Minibinder design against the twitching motility protein PilT

Target, PilT from Morganellaceae (possibly a single domain): MRYLLDTHILLWYLADPSKLKKAVNKLLRDTDNEIYFSAVSIQEIAIKRRLDRDDYAFEPRIIADVAQNEVGFLPLSVTIEHSSCYYELPKVKHRDPFDLMLMAQAIYEGMVLVTNDEAILTQFIDLPEYLLSNRG

Starting binder, 82 residues: SEELLEAMRKFSEKYEELDEDQRERVFNFMRLARGVAKYLGDKELFELYDKFKNNLDDAEKVKKYMKKVLKHLKKKGYAKYI

Predicted starting complex, target first:
């Protein structure tokens, strides 16, 4: 199965996996699964660190290197097709653009987005084949 | 973050009692420490990781090198990278 991690799931797996459900942790360690992390998540980390450099703990280059080269997660670039797919998402009210971009990538690539975001899970409830909840 | 360092300090004291999920948290933490060592060119930290990695079947050495990595990260203020 091909999974795409949202930014929180990626960071929690690396730094605080006690915030992940046991089933999610097991799924992310199962070598029969292909686990992807997006350049969108690395950009989100970089933006947050730039805005709050003394209080935001994650260095985007370290996270990307460890995810790919130590843990064996697969990097996912942002393509024109991913960006175009954003337009085709169901209309949602107030939303984090990083989460919506990750959702667009998951839909376009036929991946399952792993997320803890209640807003994403409730607003895309009609697309359950593209979602795996860490909430419940 | 400082919370991560404290959690790993607690795991270092009871390493033999950790379940599979908790041991994987230790391994991910040590991978993050290696990432810090690579990014900053910290040879001492890199060597501590290598000693940890090469002694995984000796619980006393695992605890020893976990504690040395934790002490090094704290001394250098590296919690801000992970």
């Amino acid at each position: 199965m091909r999974y795409l991690l949202d930014t929180h799931i990626l960071l929690w797996y690396l730094a605080d996996p006690s915030k992940l459900k046991k089933a999610v942790n097991k799924l992310l360690r199962d070598t029969d699964n292909e686990i992807y992390f997006s350049a969108v998540s690395i950009q989100e980390i970089a933006i947050k660190r730039r805005l709050d450099r003394d209080d935001y703990a994650f260095e985007p280059r370290i996270i990307a290197d460890v995810a790919q080269n130590e843990v064996g997660f697969l990097p996912l670039s942002v393509t024109i097709e991913h960006s175009s797919c954003y337009y085709e998402l169901p209309k949602v009210k107030h939303r984090d653009p990083f989460d919506l971009m990750l959702m667009a990538q998951a839909i376009y690539e036929g991946m399952v987005l792993v997320t803890n975001d209640e807003a994403i899970l409730t607003q895309f409830i009609d697309l359950p084949e593209y979602l795996l909840s860490n909430r419940g | 973050s400082e919370e991560l360092l404290e959690a790993m300090r607690k795991f270092s004291e009871k390493y033999e009692e950790l379940d599979e999920d908790q041991r994987e948290r230790v391994f991910n933490f040590m991978r993050l420490a290696r990432g810090v060592a690579k990014y900053l060119g910290d040879k001492e930290l890199f060597e501590l990781y290598d000693k940890f990695k090469n002694n995984l079947d000796d619980a006393e050495k695992v605890k020893k090198y976990m504690k040395k990595v934790l002490k090094h990260l704290k001394k250098k203020g590296y919690a801000k990278y992970i």

The site was mostly helical. It included the target's Tyr13 to Ser18, Arg29, and a stretch from Ala57 to Val71 bearing both hydrophobic and acidic side chains. The binder faced it mainly with helix 2 and its C-terminal loop. All structures and binding effects here came from prediction, so they are presumably reasonable guesses rather than measurements.

1. Replacing arginine 25 to tyrosine, asparagine 28 to tyrosine and leucine 32 to isoleucine, all in helix 2, gave a far poorer predicted binder. The original residues had met the target's Tyr13 to Pro17 segment, with Arg25 salt-bridged to the target's Asp16. The variant could not be placed reliably, and no single replacement could be blamed.

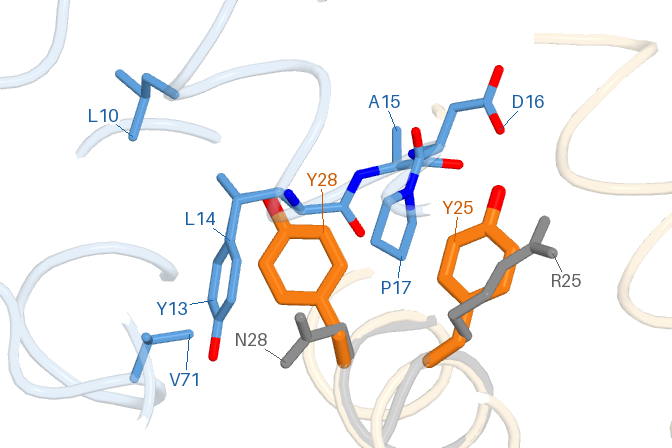
Arginine 25 and asparagine 28 to tyrosine, overlaid on the earlier pose near the target's Tyr13 to Pro17, with old side chains gray, new ones orange and target residues blue. In every panel, a dashed line is a polar contact in that particular model; the text follows the consensus of the predictions, so the two can differ.

2. Leucine 32 to lysine alone made a far poorer predicted binder, with no dependable pose. Leu32 had nestled against the target's Leu14, Ala15 and Val66, a hydrophobic patch where a charge was probably costly to bury.

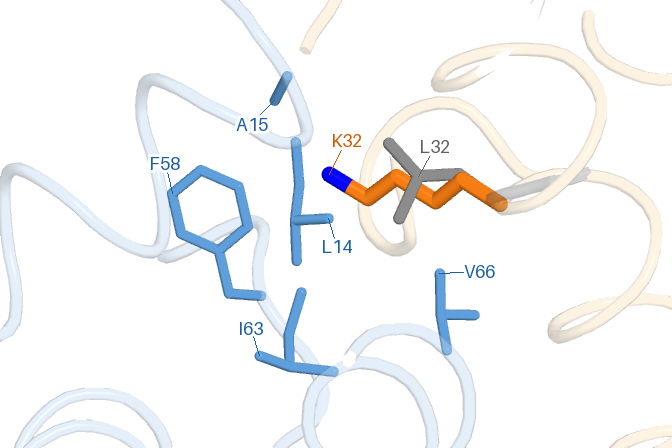
Leucine 32 to lysine, overlaid on the earlier pose beside the target's Leu14, Ala15 and Val66.

3. With asparagine 28 to glutamine, the design became a far poorer predicted binder. Asn28 had hydrogen-bonded to the backbone of the target's Tyr13 and touched its Leu14. The variant's placement was uncertain, and the contacts did not explain why one extra methylene cost so much.

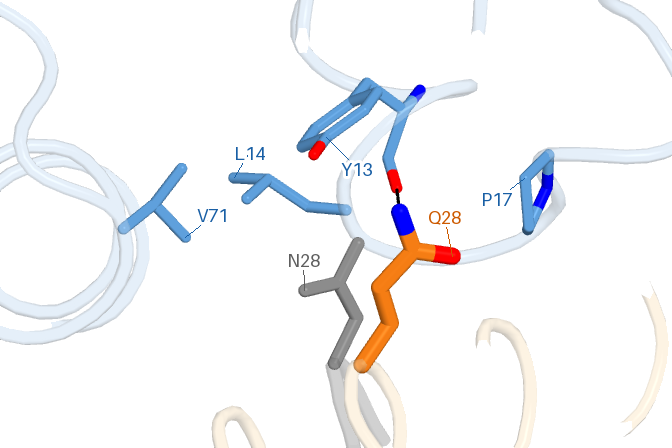
Asparagine 28 to glutamine, near the target's Tyr13 and Leu14.

4. Arginine 31 to asparagine, in helix 2, also yielded a far poorer predicted binder, again without a reliable pose. Arg31 had lain against the target's Glu70, and a short, neutral side chain presumably matched that acid less well.

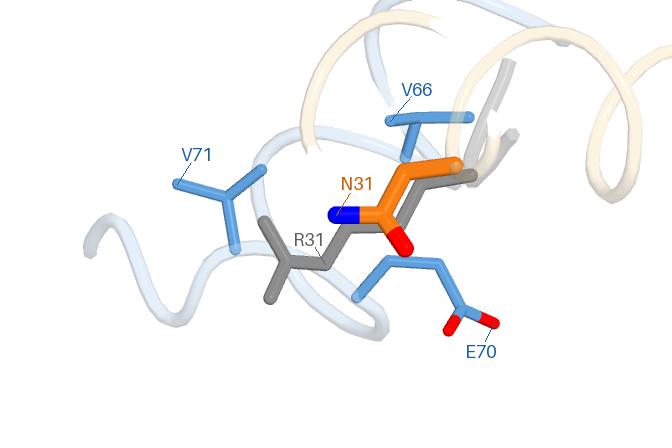
Arginine 31 to asparagine, near the target's Val66, Glu70 and Val71.

5. A far poorer predicted binder came from valine 36 to phenylalanine. Val36, in helix 2, had rested on the target's Ile62. No convincing complex emerged, perhaps because the ring was too bulky.

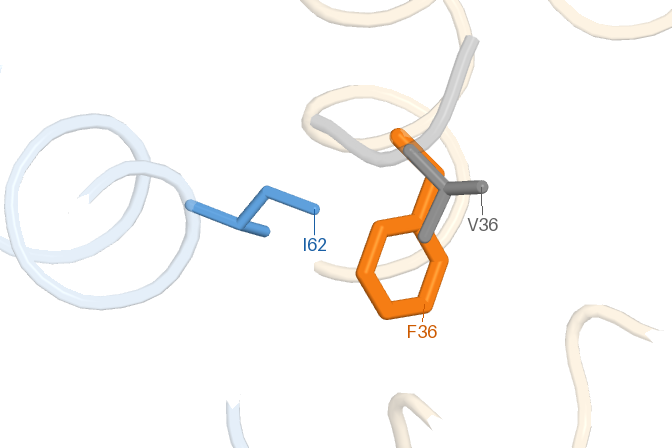
Valine 36 to phenylalanine, beside the target's Ile62.

6. Arginine 25 to tryptophan produced a far better predicted binder and became the running best. Arginine's salt bridge to the target's Asp16 went, but tryptophan spread over the target's Asp16, Pro17 and Ser18 and hydrogen-bonded to the backbone of its Ala15. A broad ring with its own donor apparently suited this segment better than a charge. The binder's Glu20 also gained a salt bridge to the target's Arg29.

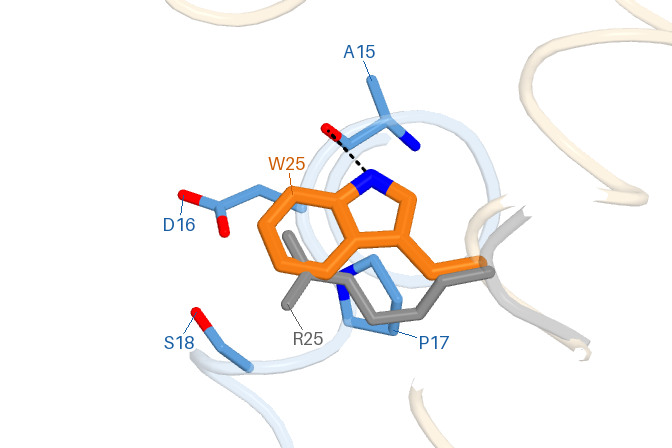
Arginine 25 to tryptophan, with the target's Ala15, Asp16, Pro17 and Ser18.

7. Aspartate 21 to leucine, lysine 38 to arginine and tyrosine 39 to arginine, all in helix 2, together made a far poorer predicted binder. Leu21 touched the target's Pro17 and Asn25 but gave up salt bridges to its Lys22 and Arg29. Arg38 paired with the target's Asp65 and Glu70, while Arg39 put a positive charge near the target's Arg61, where tyrosine had made a hydrogen bond. The lost bridges and the repulsion were plausible causes, though neither was isolated.

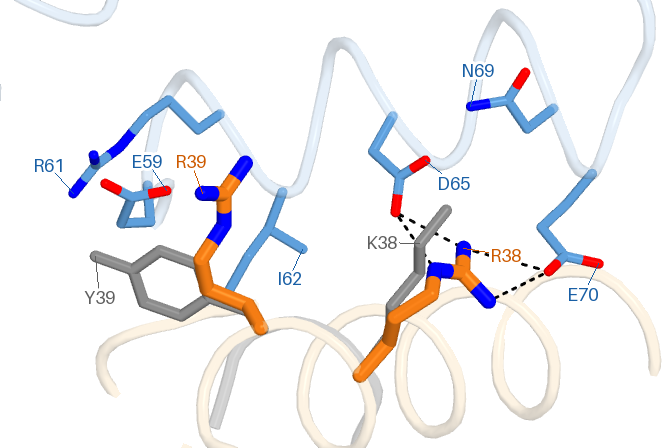
Tyrosine 39 and lysine 38 to arginine, near the target's Arg61, Asp65 and Glu70.

8. The replacement of glutamate 24 to phenylalanine, in helix 2, gave a better predicted binder and was carried forward. Glutamate had only leaned on the target's Arg29, whereas the ring reached its Tyr13 too. The added packing seemingly outweighed losing the Glu20 salt bridge and Asn28's contact with the target's Leu14.

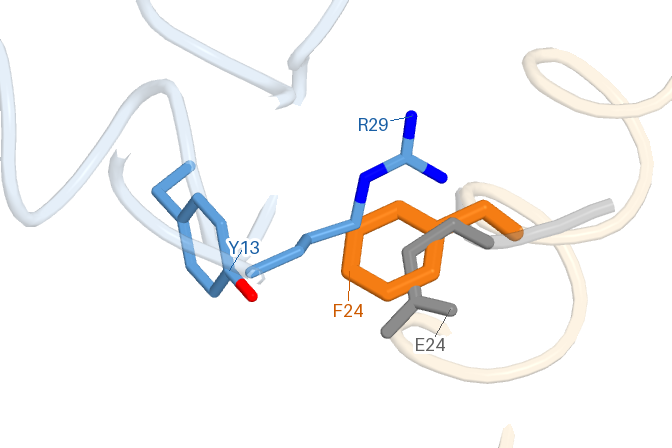
Glutamate 24 to phenylalanine, with the target's Tyr13 and Arg29.

9. Asparagine 28 to glutamine, tried again, now made a better predicted binder and joined the running best. The hydrogen bond to the backbone of the target's Tyr13 persisted. The binder's Phe24 gained contact with the target's Pro17, while Asp21 lost its bridge to the target's Arg29. The reversal from round 3 suggested that glutamine's value depended on having Trp25, Phe24 or both nearby.

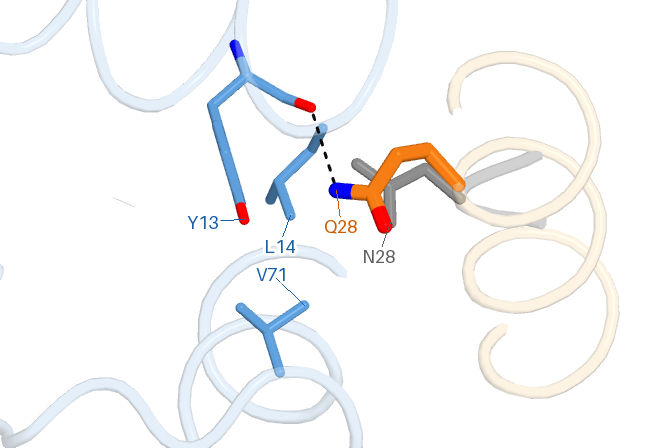
Asparagine 28 to glutamine, with the target's Tyr13, Leu14 and Val71.

10. Reverting phenylalanine 24 to glutamate left a far poorer predicted binder. Of the ring's contacts with the target's Tyr13, Pro17 and Arg29, only the last remained. Gln28 shifted its hydrogen bond off the backbone of the target's Tyr13, and Trp25 lost packing against the target's Ala15, suggesting that these three binder residues worked as a unit.

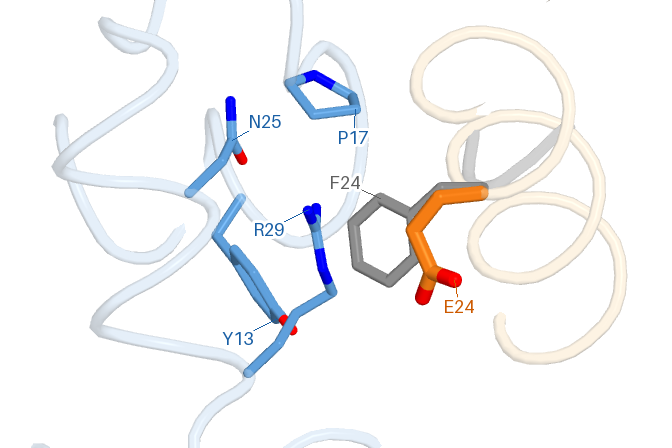
Phenylalanine 24 to glutamate, near the target's Tyr13, Pro17 and Arg29.

11. Combining leucine 32 to methionine, tyrosine 49 to valine and isoleucine 82 to tyrosine resulted in a poorer predicted binder. Met32 exchanged the target's Ala15 for its Ile63, and position 49, in helix 3, lost a marginal contact with the target's Glu70. In the terminal loop, Tyr82 lacked isoleucine's backbone hydrogen bond to the target's Ala57, and Lys80 lost its own to the target's Arg49. A loosened tail may have contributed.

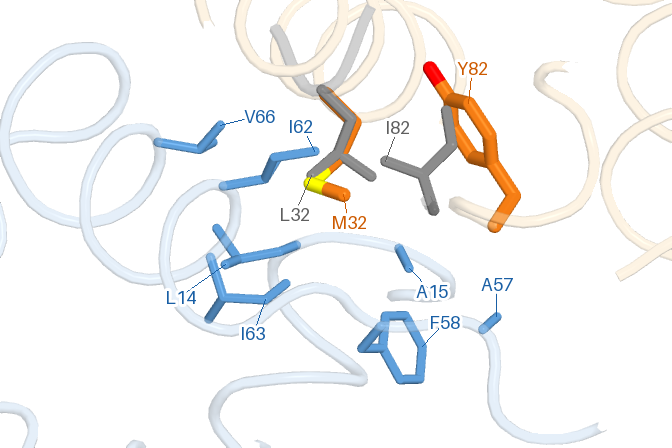
Leucine 32 to methionine and isoleucine 82 to tyrosine, near the target's Leu14, Ala57, Phe58 and Ile63.

12. Glycine 35 to tyrosine, in helix 2, made the design a far poorer predicted binder. Glycine had only grazed the target's Ile62 and Val66, while tyrosine lay against its Asp65, Val66 and Glu70 and hydrogen-bonded to the last. However, the binder's Leu32, Arg34 and Lys38 each lost packing, as though the ring had wedged the helix away.

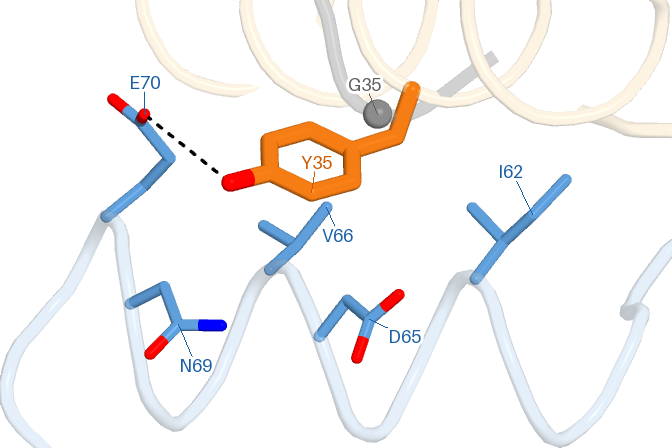
Glycine 35 to tyrosine, with the target's Asp65, Val66 and Glu70.

13. Leucine 4 to phenylalanine, arginine 31 to glutamine and alanine 79 to glycine added up to a far poorer predicted binder. Phe4, in helix 1, extended from the target's Ala15 onto its Asp16 and Pro17, while Trp25 lost its hydrogen bond and some packing there, so the rings may have competed. Gln31 hydrogen-bonded to the backbone of the target's Glu70 but carried no charge. Loop position 79 remained peripheral.

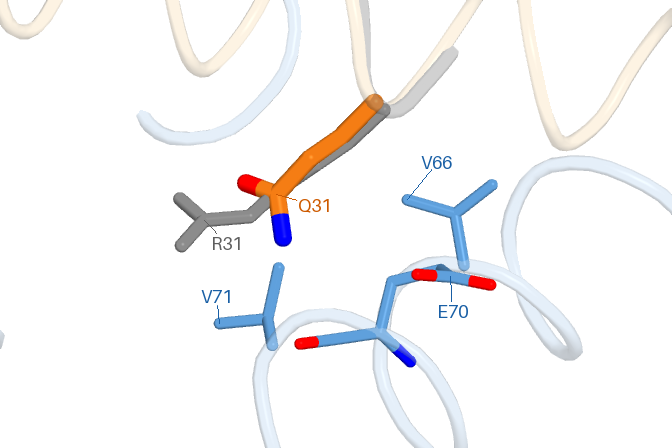
Arginine 31 to glutamine, near the target's Val66, Glu70 and Val71.

14. Arginine 31 to lysine, lysine 38 to arginine and tyrosine 81 to leucine gave a better predicted binder, the new running best. Lys31 stayed against the target's Glu70, and Arg38 bridged to both its Asp65 and Glu70, where lysine had reached only Asp65. In the loop, Leu81 kept the backbone hydrogen bonds to the target's Ala57 and Glu59 and the packing against its Glu59 and Ile62. The extra bridge may have helped, but the three were not tested separately.

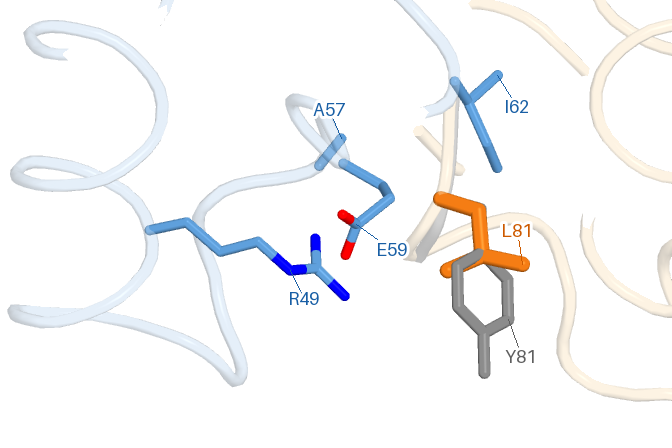
Tyrosine 81 to leucine, with the target's Ala57, Glu59 and Ile62.

15. Arginine 34 to lysine, in helix 2, gave a roughly equivalent predicted binder and was not kept. Both side chains lay along the target's Glu70 and formed a salt bridge with it, so either positive residue seemed adequate.

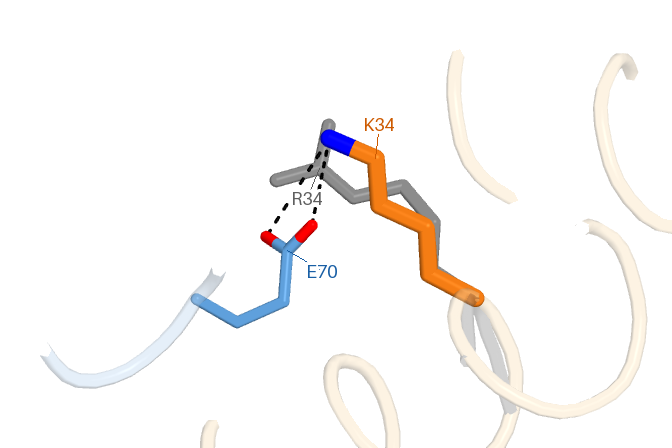
Arginine 34 to lysine, beside the target's Glu70.

16. After arginine 9 to glutamate, arginine 34 to lysine and lysine 80 to aspartate, the design was about as good a predicted binder, and the running best stood. Position 9, in helix 1, had no lasting target contact either way, and Lys34 retained the bridge to the target's Glu70. Position 80 bonded to the target's Arg49 through its own backbone, which probably explained why reversing its charge was tolerated.

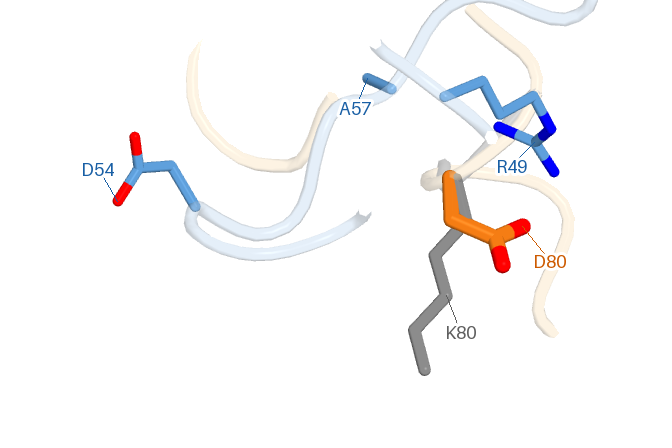
Lysine 80 to aspartate, near the target's Arg49, Asp54 and Ala57.

The best design came from round 14 and carried Phe24, Trp25, Gln28, Lys31, Arg38 and Leu81. It was a far better predicted binder than the start, with a confidently modelled interface.

Final binder: SEELLEAMRKFSEKYEELDEDQRFWVFQFMKLARGVARYLGDKELFELYDKFKNNLDDAEKVKKYMKKVLKHLKKKGYAKLI

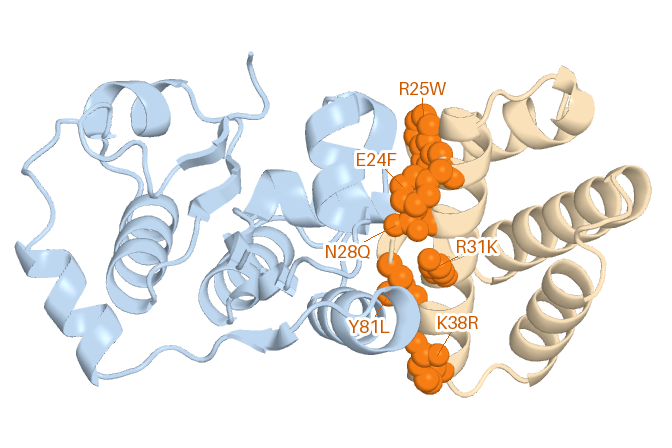
The final complex, with the target pale blue, the binder pale orange and side chains that differ from the start as orange spheres.

For this target, the predictions favored covering Tyr13 to Ser18 with the binder's Phe24 and Trp25, joined by Gln28 once both rings were present. They favored leucine at binder position 32 for the hydrophobic patch, and long positive side chains at 31, 34 and 38 facing the target's Asp65 and Glu70. The binder's Asp21 and Tyr39 remained opposite the target's Lys22 and Arg61, and positions 80 to 82 held on largely through backbone hydrogen bonds. The predictions disfavored a charge at binder position 32, a short neutral residue at 31 and bulky rings at 35 or 36. Less certainly, they argued against a positive charge at 39 or a ring at 4 crowding Trp25.